Designing a minibinder against an archaeal Roadblock protein

The target is a Roadblock/LAMTOR2 domain-containing protein from a Candidatus Lokiarchaeota archaeon, or possibly one domain of it. The site combines its N-terminal segment with nearby loops, strands and part of a helix, and mixes hydrophobic and charged side chains.

Target sequence: MSFDFRKIEQLLKDLASQTTGIQASALVSDLGLPIVSALPFKADEEIIAAMTAAIHNVSARSVVELKRGDLKQVLIEGEDGYLILKGAGQFVLSILADKSANLGMVFLVINKVATQIKNMK

Starting binder, a helical minibinder of 70 residues: NEPADSPASLHKVGLGERFLEVIKKDADENVLTEEEKENIMEHFRRQLKRFGVLPKHQKKLMKKARKILQ

Co-folded model of the target and the binder:
């Protein structure tokens, strides 16, 4: 089973269209390389990918070092919305959501999508 | 207008070369059908455009991807 970039792109587009509040998503390598993006705005994908990888890597180390187990996800809350990161095998799924999002639903959906990507190996 | 050998252009080529490493790992770990290879090639072409790689360099990188996927 190989990476199906076309299917991954569709999964990311479906996140925004089928989940209230999800505004954008991207799949990034753990070294900060943009792999697939579903961004409805012009953005510096390279910077977004680098930030995603850095935050995820530090977060993953932090929970292990502090004996909180393995990282499940990262939630960053800003005044105008959320940034949510979820590991997916050798990649990191990055999600932007606004304040209208139901976080419980968002976590369910990103876990499902991350698992689908991880199992494509 | 951007010179092909500028630092900015060469940086973008570097992003393409890093993506080739992702393609190579996929090809090394899996037996790919011709349809899967064409899907990878299509995505890579689109990604090089999104990185802003100049057409001259896109051509070279696409040849490398094809060789990897043979």

Every structure and outcome here is computed, and none comes from a binding measurement. Each variant is built on the running best and compared with it, beginning with the starting design.

1. What does L15M+N39Q+R50E do? It is predicted to be very harmful. In the starting design, binder Leu15 rests against target Leu33 and Glu46, Asn39 grazes target Arg6, and Arg50 forms a salt bridge with target Glu45. The variant cannot be placed reliably. Repulsion between the new Glu50 and target Glu45 is plausible, but no replacement is isolated.

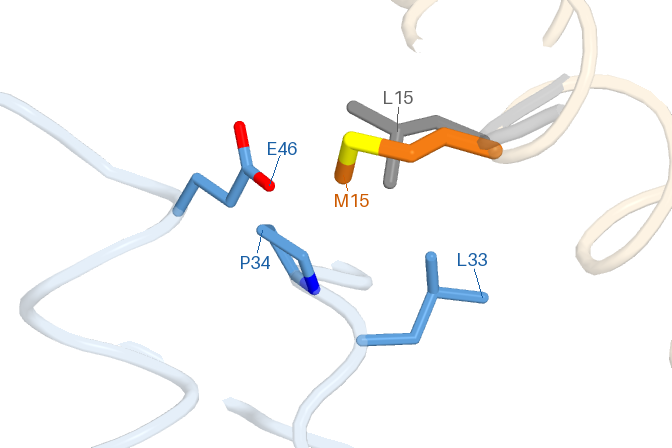
L15M is overlaid on the earlier pose, with the old side chain gray, the new one orange, and target Leu33, Pro34 and Glu46 blue. Here and below, any dashes link polar atoms that lie close in one sampled model; the description keeps to bonds found in a majority of the models.

2. How does R18H+N30D+R46Y+F51H fare? The set is computed to be strongly unfavorable. Binder Arg18 and Asn30 originally hydrogen-bond to the target backbone at Leu31 and Met1, Arg46 pairs with target Glu9, and Phe51 covers target Pro34. With all these positions altered and no dependable model of the complex, the cause cannot be narrowed down.

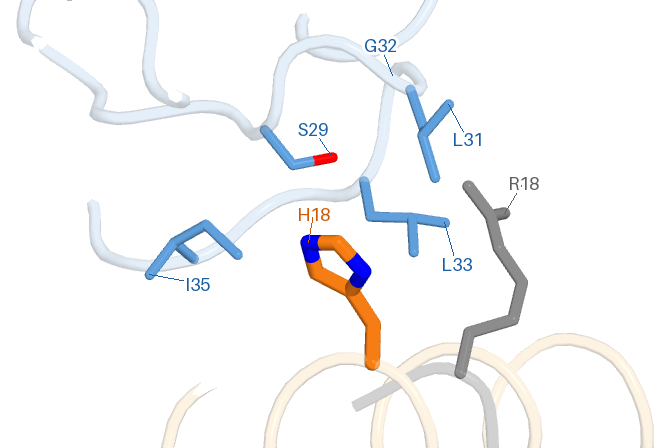
R18H is shown with target Ser29, Leu31, Gly32, Leu33 and Ile35.

3. Does V31D make a difference? It is predicted to be harmless but no help, so the starting design stays. Neither valine nor aspartate at this binder loop position keeps a steady contact with the target, which probably explains why a new charge is tolerated.

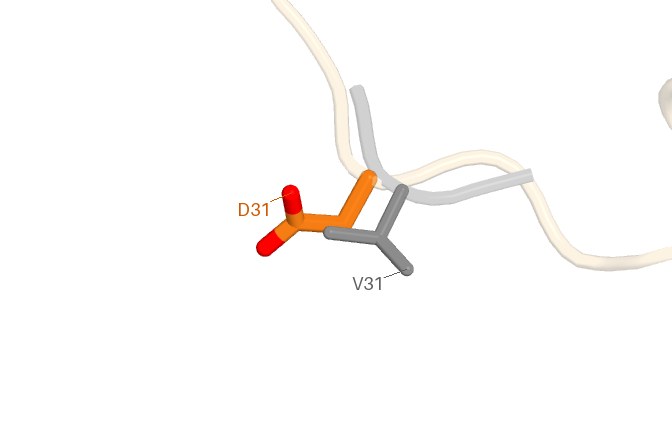
V31D is shown with no target residue close enough to draw.

4. What happens with Q47R? It is expected to enhance affinity and becomes the running best. Gln47, in the binder's second helix, only brushes target Pro34, Ile35 and Glu45, whereas the longer, positive arginine forms a salt bridge with Glu45. That pairing appears to outweigh the lost packing between binder His11 and target Glu46.

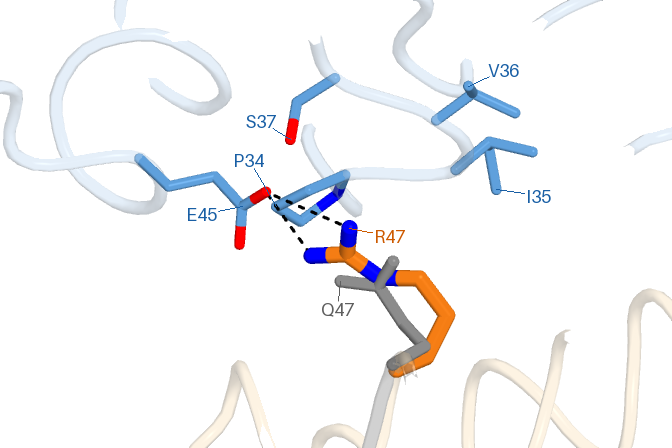
Q47R is shown with target Pro34, Ile35, Val36, Ser37 and Glu45.

5. What comes of R18Y+L32F+H43R? A large loss of affinity is predicted, and the binder's placement becomes uncertain. Binder Leu32 only skims target Ser2, but His43 lies against target Phe5 and Val36 and hydrogen-bonds to the backbone of target Ile35. Arginine may fit poorly in place of that compact ring, although removing binder Arg18 could matter as much.

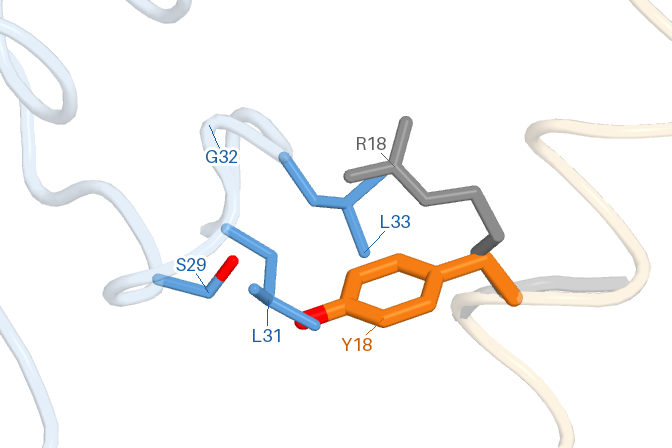
R18Y is overlaid on the earlier pose beside target Ser29, Leu31, Gly32 and Leu33.

6. How does F19N compare? This single replacement is computed to be highly unfavorable. Phe19, in the binder's first helix, nestles among target Phe5, Leu33 and Ile35, and the variant yields no trustworthy pose. A small polar amide probably cannot cover this hydrophobic patch as the aromatic ring does.

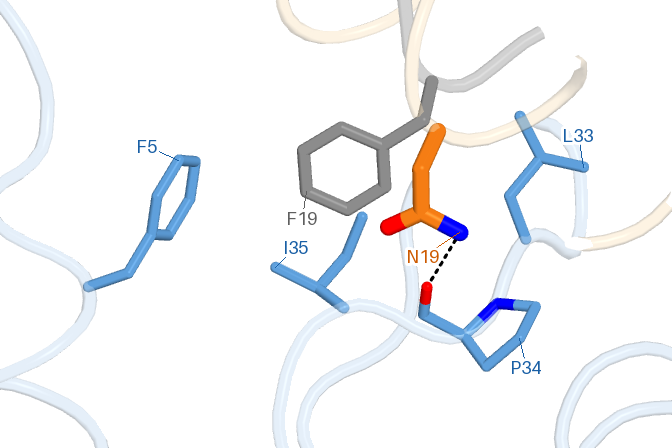
F19N is shown with target Phe5, Leu33, Pro34 and Ile35.

7. What is the effect of P3D+R18M+V31D+R46K? It is expected to reduce affinity sharply, and no reliable complex emerges. Binder Pro3 and Val31 have no lasting target contacts, and V31D alone is neutral in variant 3. Suspicion therefore falls on the binder's arginines, since Arg18 bonds to the backbone of target Leu31 and Arg46 pairs with target Glu9.

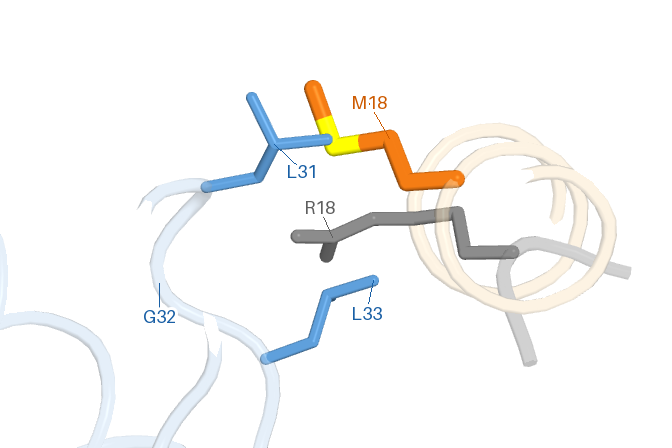
R18M is shown with target Leu31, Gly32 and Leu33.

8. What does L15E bring? It is predicted to be very harmful. Leu15, in the binder's first helix, leans on target Leu33 and Glu46, while glutamate puts a negative charge close to that same Glu46. Repulsion and the loss of hydrophobic contact are likely to share the blame.

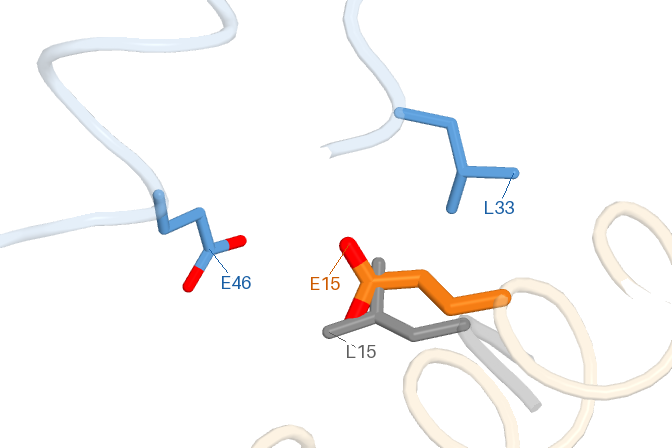
L15E is shown with target Leu33 and Glu46.

9. How does N39E+R46M+R47E turn out? The combination is computed to be strongly unfavorable, with no credible pose. In the running best, binder Asn39 hydrogen-bonds to target Asp4, while Arg46 and Arg47 pair with target Glu9 and Glu45. All these partners are acidic, so making the second helix more negative plausibly turns attraction into repulsion.

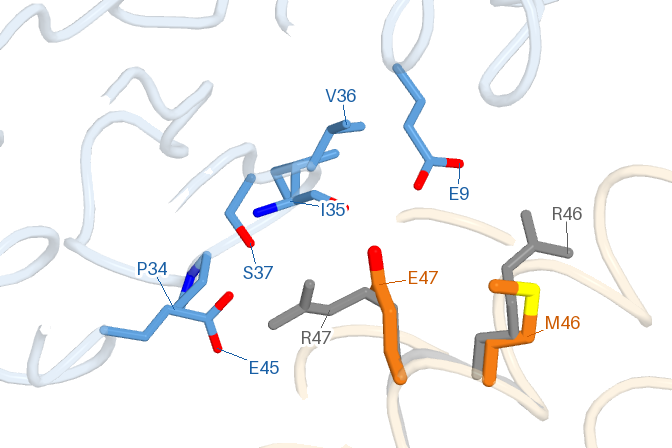
R47E and R46M are overlaid on the earlier pose near target Glu9, Pro34, Ile35 and Glu45.

10. What follows from R18A? Predicted affinity falls steeply. Alanine still touches target Leu33 but cannot make arginine's hydrogen bond to the backbone of target Leu31. New contacts from binder Lys25 to target Gln90 and from binder Asp26 to target Phe3 do not compensate, suggesting that the bond or the side chain's length matters in this design.

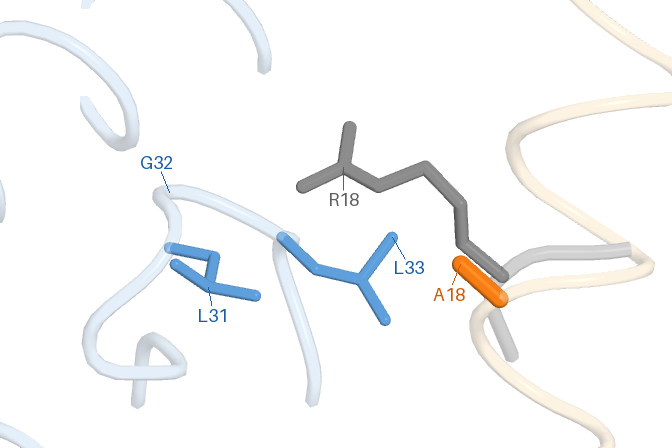
R18A is shown with target Leu31, Gly32 and Leu33.

11. What about R18M alone? It is predicted to be very harmful, and the binder has no well-defined placement. Methionine keeps much of arginine's length but lacks its charge and hydrogen-bond donors. With the rest of the interface as it stands, length alone seems unable to replace the bond to target Leu31.

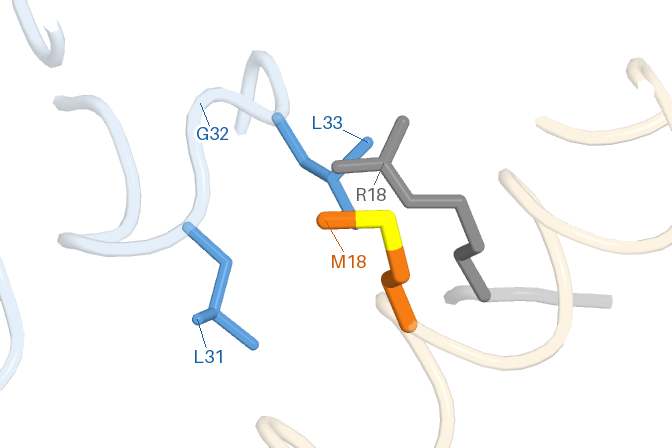
R18M appears beside target Leu31, Gly32 and Leu33.

12. Where does K25S+D26W+N30Y+N39E lead? It is expected to reduce affinity. Binder Trp26 reaches target Phe3, Phe5 and Phe91 and hydrogen-bonds to target Gln90, while Tyr30 meets target Met1 and Phe3. However, the bonds from binder Lys25 to target Gln90 and from Asn39 to target Asp4 disappear. Binder Leu15, Ile40 and His43 also lose contact with target Leu33, Phe5 and Val36, respectively, so the new packing may come at the expense of the existing fit.

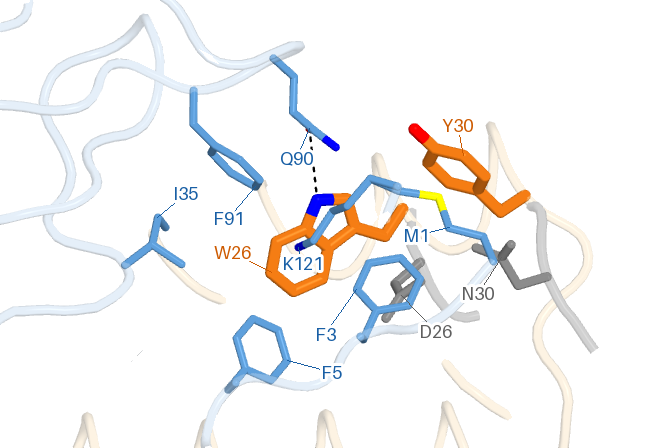
D26W and N30Y are shown with target Met1, Phe3, Phe5, Gln90 and Phe91.

13. How does R18M+D26L+E36S fare? It is computed to be favorable, and all three replacements are carried forward. Binder Asp26 touches only target Ser2, whereas Leu26 settles among target Phe3, Phe5 and Phe91. Binder Ser36 trades glutamate's glancing contact with Ser2 for a hydrogen bond to the backbone of target Phe3, and binder Val22 gains contacts with target Ile35, Gln90 and Phe91. Met18 gives up arginine's hydrogen bond but lies against target Leu31 and Leu33. Because R18M alone is very harmful in the predictions, one or both companions apparently compensate for it or change how it fits.

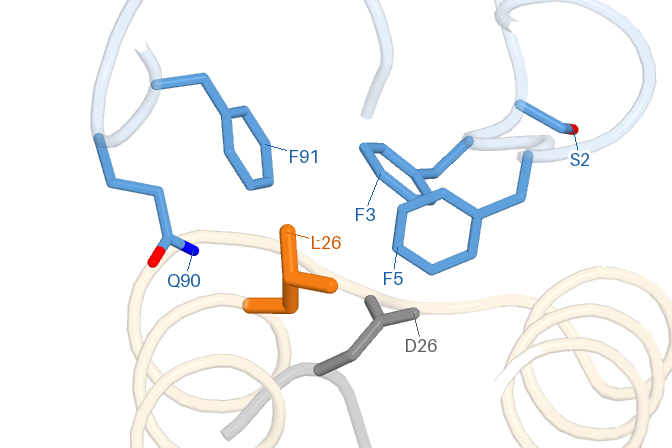
D26L is shown with target Ser2, Phe3, Phe5, Gln90 and Phe91.

14. What does L15M+V31D+F51W+K64E do? The set is predicted to be helpful and becomes the running best. Binder Met15 keeps leucine's contacts with target Leu33 and Glu46 and adds Pro34, while Trp51 meets target Leu33 and Pro34 as phenylalanine does, but with a larger ring system. Binder Asp31 and Glu64 make no stable target contact. Elsewhere, binder Ser36 gains a bond to the backbone of target Lys121, and Asn39 loses its bonds to target Asp4 and Phe5. Fuller coverage around Pro34 may explain the gain, though no single replacement can be credited.

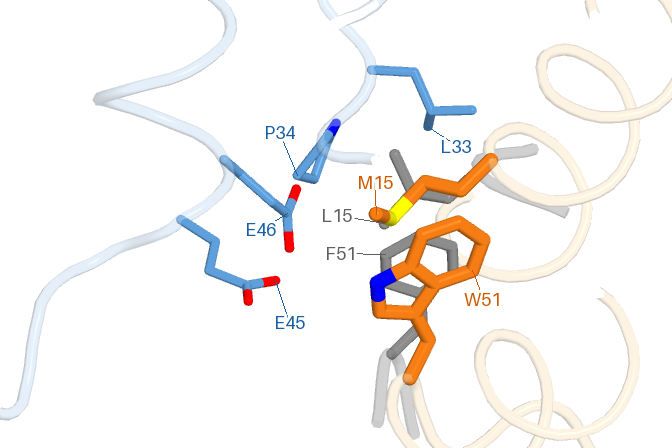
L15M and F51W are shown with target Leu33, Pro34, Glu45 and Glu46.

15. What happens with R50F? Expected affinity is about the same, and the running best keeps Arg50. Phenylalanine gives up the salt bridge to target Glu45 and only grazes that residue and target Lys42. The bridge seems dispensable here, perhaps because binder Arg47 also pairs with Glu45.

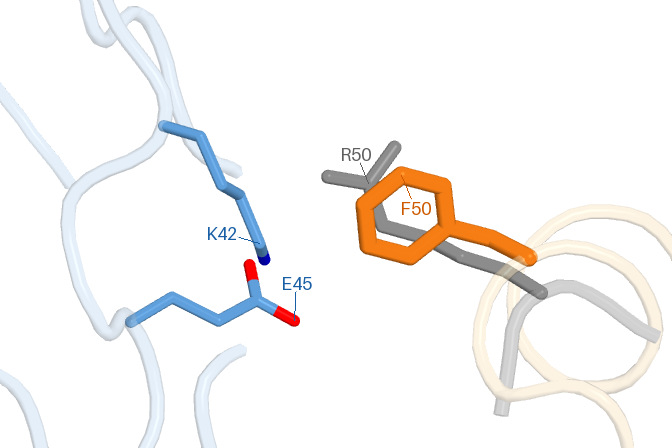
R50F is shown with target Lys42 and Glu45.

16. How does E21D+E35Q+R46N compare? It is computed to be neutral and is not carried forward. Binder position 21 loses only a faint contact with target Leu31, and Gln35 touches target Ser2 just as glutamate does. Binder Arg46 by now sits near the like-charged target Arg6, and Asn46 has no steady partner, so little of value seems to be lost.

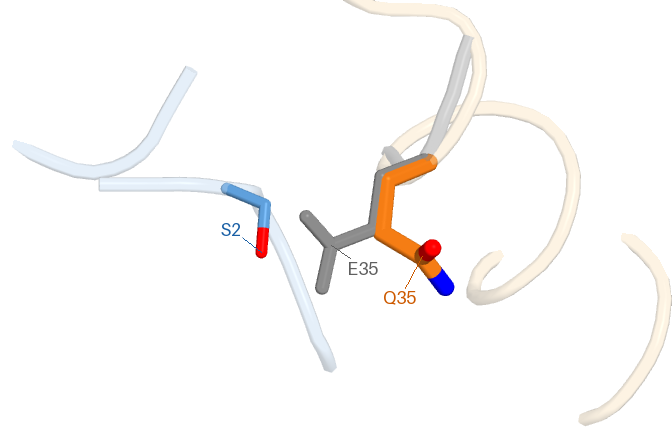
E35Q is shown with target Ser2.

The overall best is variant 14, which carries L15M+R18M+D26L+V31D+E36S+Q47R+F51W+K64E and is predicted to be far more favorable than the starting design.

Final binder: NEPADSPASLHKVGMGEMFLEVIKKLADENDLTEESKENIMEHFRRRLKRWGVLPKHQKKLMKEARKILQ

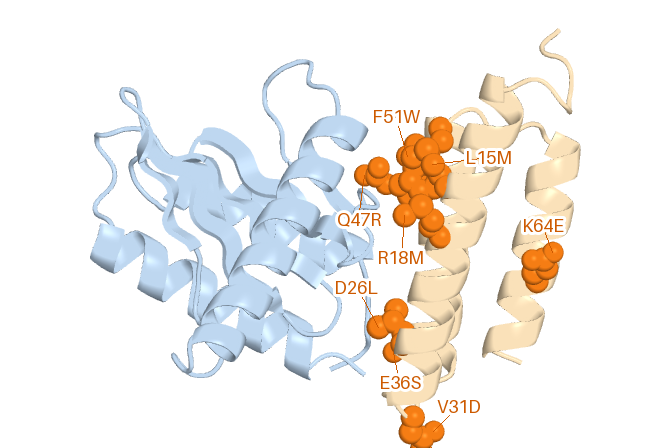
The final complex is shown with the target pale blue, the binder pale orange, and side chains that differ from the start as orange spheres.

The predictions favor a binder that covers two adjoining hydrophobic areas. Around target Leu33 and Pro34, they favor nonpolar Leu or Met at binder position 15 and an aromatic ring at 51. At target Phe3, Phe5 and Phe91, the best design places Leu26, introduced together with a small hydrogen-bonding Ser36. Binder Phe19 links the two areas, while His43 combines ring packing with a bond to the target backbone.

Beside this core, the predictions favor a positive side chain at binder position 47 to meet target Glu45. Position 18 prefers arginine in the earlier interface and accepts methionine only in designs that also carry Leu26 and Ser36. Position 31 tolerates aspartate, and the arginines at 46 and 50 each appear replaceable in the final design. The clearest things to avoid are a small polar residue at 19 and an acid at 15. Acids at 39, 47 or 50 and bulky rings at both 26 and 30 also look unfavorable, though that evidence comes only from combined replacements.